User: The target is a phosphodiester glycosidase domain-containing protein from Bacteroidota, possibly a single domain of it: MLASCNTGKSNTADFITYIADPKKVDIRLYWKDDKGQLINSLGRLREYIISKNRKLVFAANAGMYKPDHAPQGLFIRNGHTIVAVDSGSGFGNFYLKPNGIFYITRGKKAVVCRTASFRYDPDVLFATQSGPMMVVEGQIHDSFRASSTSLNIRNGVGVLPDGRIVFAMSAKEVNFYTFASYFKELGCWNALYLDGFVSRTYLPEKNWEQFDGDFGVMIGVTE

The starting design is a 65-residue minibinder: VSSLGGYSEAEFQDFIEVLPEFVKEFGLNKLTFEEFLKLMRKEFPRVKLDEKKMKKVWEKVQKVL

How does it sit?

Advisor: Its first helix makes most of the contacts. Binder D14 hydrogen-bonds to target N93 and S150 and forms a salt bridge with R154. Binder F15, F22, F26, L28, L39 and M40 gather around F91, on a target loop. All structures and binding outcomes here are computational estimates, with nothing measured.

User: Binder F44 also rests against target F91. What does the replacement F44Y do?

Advisor: Predicted binding is about the same. The tyrosine only grazes target F91 and G92, so its hydroxyl apparently adds little. The starting design remains the parent sequence.

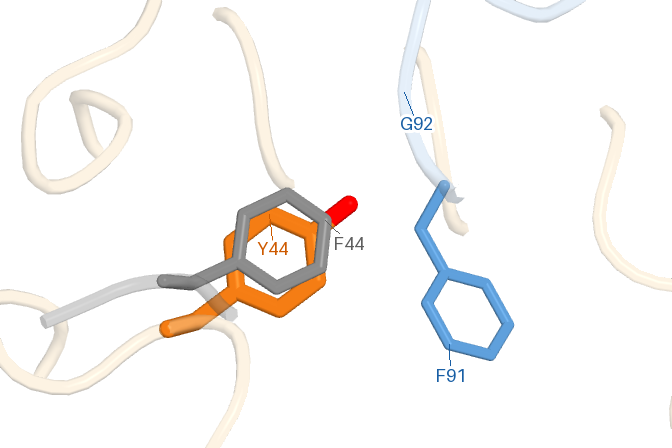
Binder F44Y near target F91 and G92, with the old side chain gray, the new one orange and target residues blue. Only one of the repeated predictions is pictured each time, with dashes for its possible hydrogen bonds; only those that persist from model to model count as bonds in the text.

User: What about S3D, A10Q and F22E? Binder S3 skims target Y65 and D195, A10 meets target F197, and F22 nestles among target F91, Y95 and L96.

Advisor: This variant greatly underperforms in silico, with no reliable placement on the target. Putting a charge into a hydrophobic patch is plausibly costly, though F22E is not tested alone.

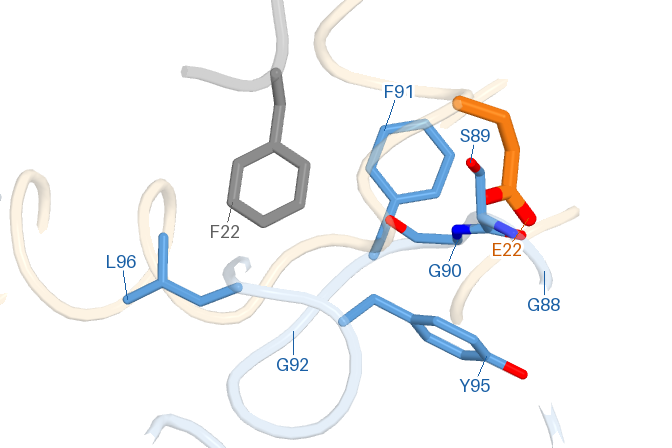
Binder F22E laid onto the earlier pose, near target F91, Y95 and L96.

User: And Y7F, A10F and E11V? Binder Y7 has no stable contact, A10 and E11 touch target F197, and E11 hydrogen-bonds to the target N93 backbone.

Advisor: The variant is far less likely to bind, by the model, and its position is uncertain. Valine cannot keep that hydrogen bond, and F10 might crowd the interface.

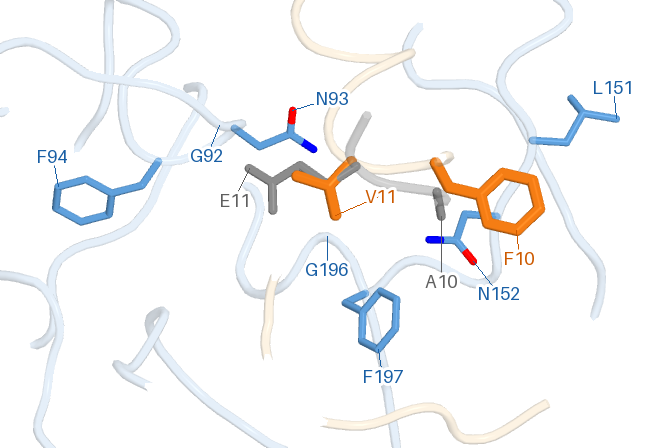
Binder E11V and A10F near target N93, N152 and F197.

User: How do S3E, E11L and F22L fare, replacing binder residues that lie by target Y65, N93 and F91, respectively?

Advisor: They are expected to reduce affinity sharply, and no dependable pose emerges. Leucine offers neither glutamate's hydrogen bond nor phenylalanine's broad ring, and either loss could matter.

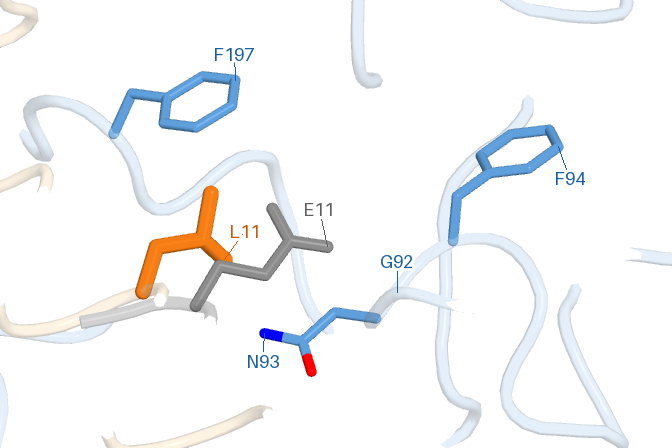
Binder E11L near target N93 and F197.

User: Binder V18 and E21 both contact target L96 and S143, while binder L28 touches target F91. What happens with V18I, E21N and L28W?

Advisor: This is a much poorer predicted binder, with no settled arrangement to explain why. The bulkier isoleucine and tryptophan may fit badly, or asparagine may fall short of target S143.

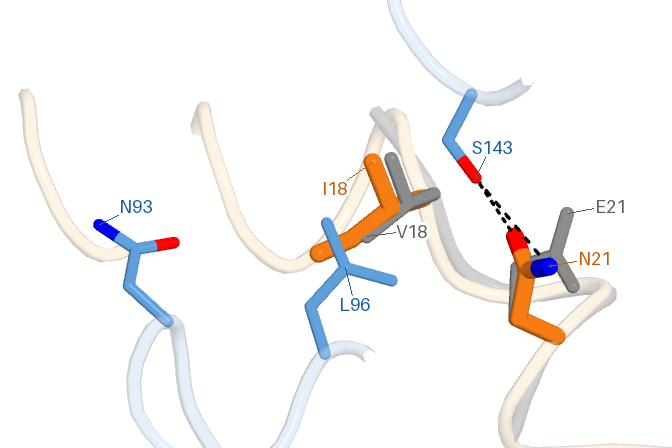
Binder E21N and V18I near target N93, L96 and S143.

User: What about E21Y alone? The glutamate leans on target L96 and hydrogen-bonds to S143.

Advisor: It is predicted to bind better and becomes the parent sequence. Y21 lies against target L96 and K97 and hydrogen-bonds to the K97 backbone. Tyrosine probably suits this spot because its ring covers nonpolar surface while its hydroxyl can reach a polar partner.

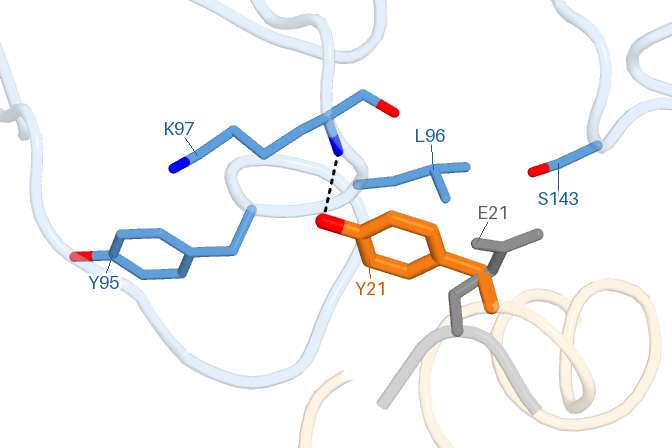
Binder E21Y near target Y95, L96, K97 and S143.

User: Binder E25 hydrogen-bonds to target S89. What does E25P do?

Advisor: It underperforms the parent sequence in silico. Proline makes no lasting contact, and binder Y21 trades target K97 for S143 and the D142 backbone. Lacking a backbone NH, proline may also distort the helix.

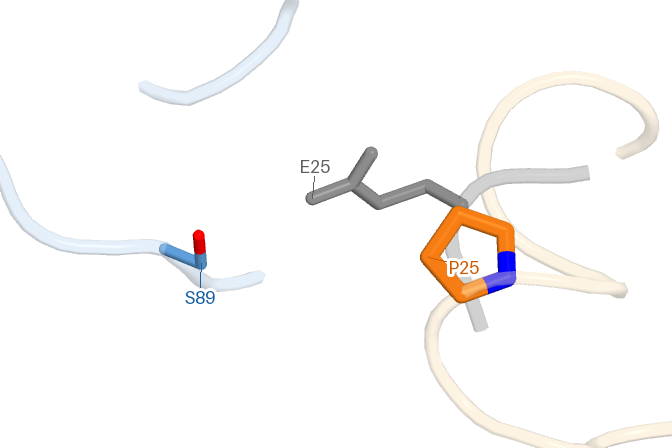
Binder E25P near target S89.

User: And E17K, Y21S and F26E? Binder E17 hydrogen-bonds to target S148, Y21 covers target L96 and K97, and F26 lies along target S89 to F91.

Advisor: Predicted binding is far worse, with no trustworthy pose. Removing two aromatic rings and reversing a charge could each contribute.

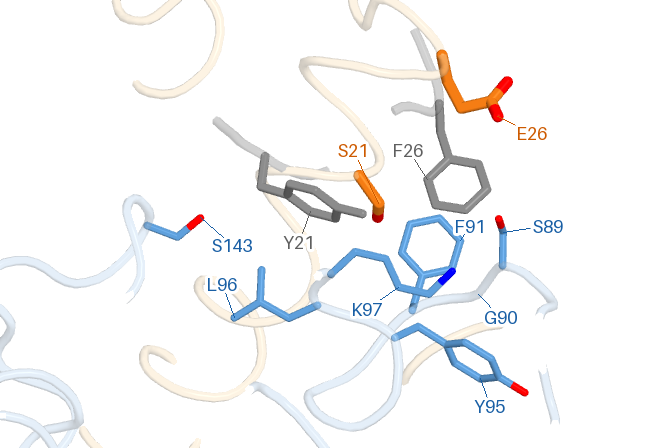
Binder F26E and Y21S laid onto the earlier pose, near target S89, F91, L96 and K97.

User: In this parent sequence, binder Y7 touches target F91 and G92 and hydrogen-bonds to the F91 backbone. E11 meets target F197, and Y21 bonds to target K97. What about Y7F, E11V and Y21M?

Advisor: By the model, this variant is much less likely to bind and cannot be placed reliably. Both tyrosine hydroxyls disappear, so lost hydrogen bonds are one possible cause.

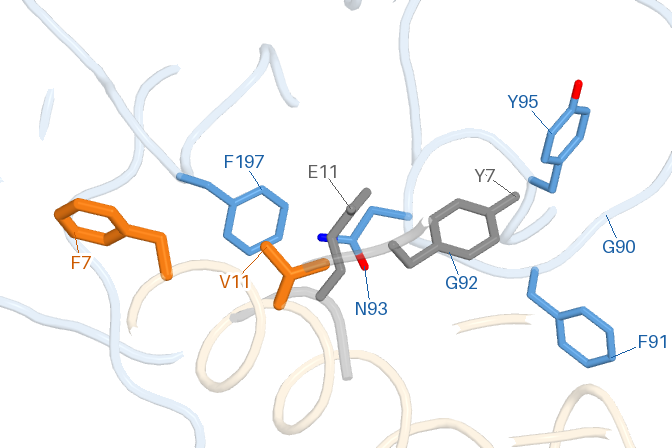
Binder Y7F and E11V laid onto the earlier pose, near target F91, G92 and F197.

User: What of A10P, D14T and L28M? Binder A10 now brushes target N152, D14 links target N93, S150 and R154, and L28 adjoins target F91.

Advisor: A large reduction in affinity is expected. T14 and the P10 backbone hydrogen-bond to target S150, and M28 still meets target F91. However, the aspartate's links to target N93 and R154 vanish, and binder V18 leaves target L96. Losing the carboxylate is a likely cause, although proline could also disturb the helix.

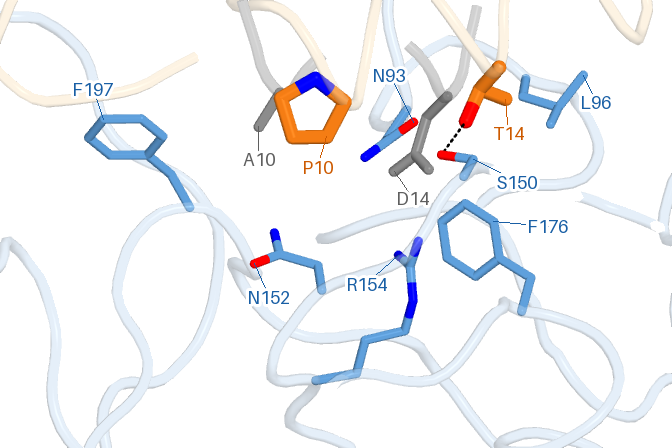
Binder D14T and A10P near target N93, S150 and R154.

User: Neither binder F44 nor P45 consistently touches the target in this parent sequence. How does F44Y with P45S do?

Advisor: The pair outperforms in silico, and both replacements carry forward. Y44 brushes target F91 and G92, while S45 has no stable partner. Binder Y21 gains a hydrogen bond to the target Y95 backbone, and binder F22 loses contact with Y95. These contacts do not clearly explain the gain. F44Y alone is neutral in the starting design, so perhaps serine lets the loop relax.

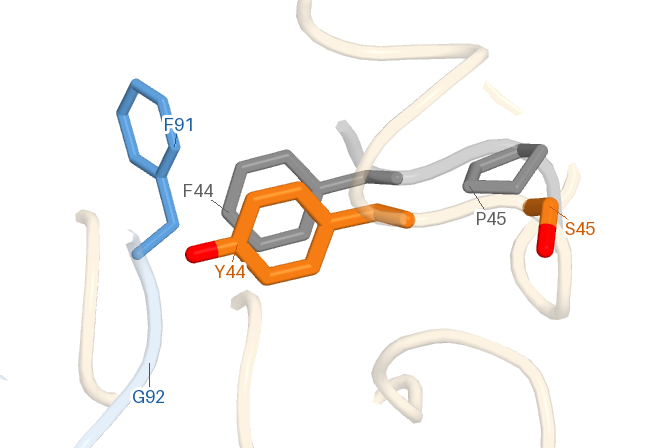
Binder F44Y and P45S near target F91 and G92.

User: And Y7D, Q13M and Y44L? Binder Y7 bonds to the target F91 backbone, Q13 grazes target S150, and Y44 skims target F91 and G92.

Advisor: This variant is a far poorer predicted binder. D7 only brushes target F197, M13 still grazes target S150, and L44 makes no steady contact. Binder Y21 also loses its bond to target Y95. Giving up Y7's hold on the target loop may contribute.

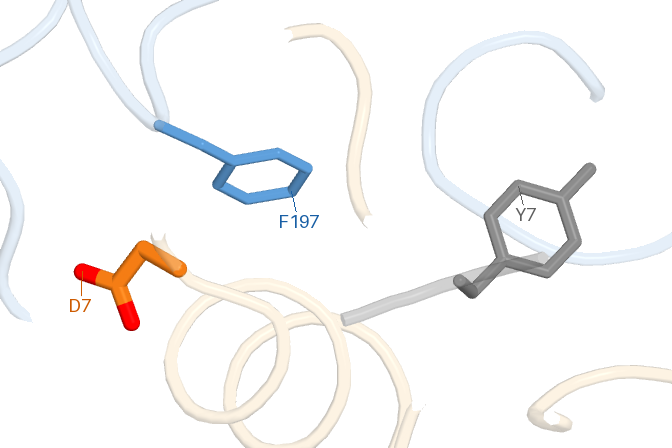
Binder Y7D near target F197, with the old binder laid onto the new pose.

User: Binder S3 lightly touches target Y65 to P67, and F22 presses against target F91 and L96. What do S3E and F22N do?

Advisor: They are expected to reduce affinity greatly. E3 just reaches target P67, N22 holds no contact, and binder F26 and L28 lose target S89 and F91, respectively. Every variant replacing F22 fares much worse, suggesting its ring supports this cluster, though each carries other replacements.

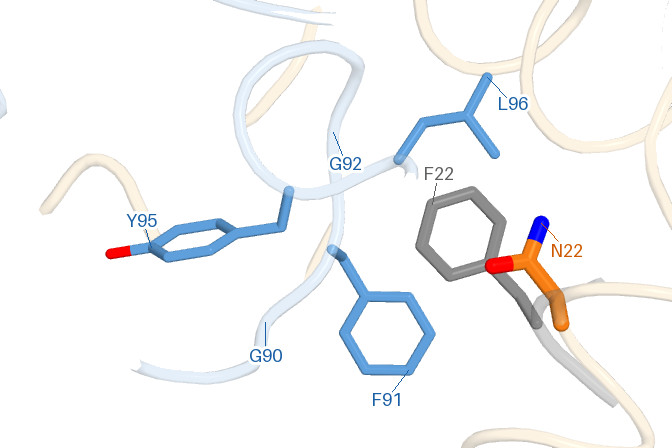
Binder F22N near target F91, Y95 and L96.

User: What about D14Q, F22L and L39F? Binder D14 pairs with target R154, while F22 and L39 flank target F91.

Advisor: The variant underperforms heavily in silico and finds no convincing pose. Glutamine, like threonine, lacks the charge for that salt bridge, and reshaping the cluster around target F91 may add to the cost.

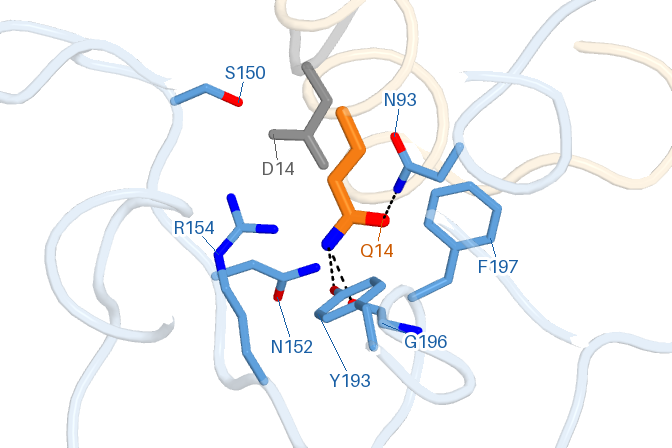
Binder D14Q near target N93, S150 and R154.

User: And A10R, F26M and L65V? Binder A10 sits against target F197, F26 lines target S89 to F91, and L65 has no regular contact.

Advisor: These replacements are expected to enhance affinity, and all enter the parent sequence. R10 hydrogen-bonds to target N152 and forms a salt bridge with E173. M26 keeps target G90 and F91, while V65 remains unengaged. Binder V1 gains a backbone hydrogen bond to target Q72, and binder F22 regains target Y95. Arginine's reach and charge plausibly help, but no variant isolates them.

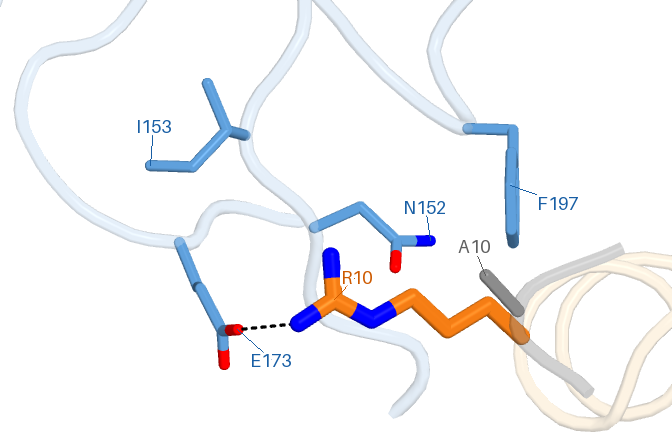
Binder A10R near target N152, E173 and F197.

User: Which design is best overall?

Advisor: The one carrying A10R, E21Y, F26M, F44Y, P45S and L65V. It is predicted to bind far better than the starting design, with a confidently modelled interface: VSSLGGYSEREFQDFIEVLPYFVKEMGLNKLTFEEFLKLMRKEYSRVKLDEKKMKKVWEKVQKVV

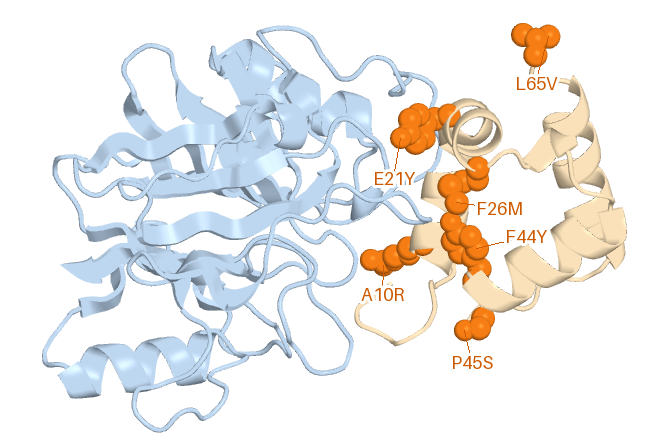
The whole final complex, with the target pale blue, the binder pale orange and side chains that differ from the start as orange spheres.

User: What does this target want from a binder?

Advisor: The predictions favor a hydrophobic cradle for target F91, built from binder F15, F22, M26, L28, L39 and M40, with Y7 bonding to the target loop's backbone. They also favor aspartate at binder position 14, facing target N93, S150 and R154, and tyrosine at 21, beside target L96 and K97. That tyrosine is the only gain traced to a single replacement. Arginine at 10 appears to suit target N152 and E173.

They disfavor proline at binder position 25. With less certainty, since these changes come in combinations, they also disfavor removing D14's charge or replacing Y7, Y21 or F22.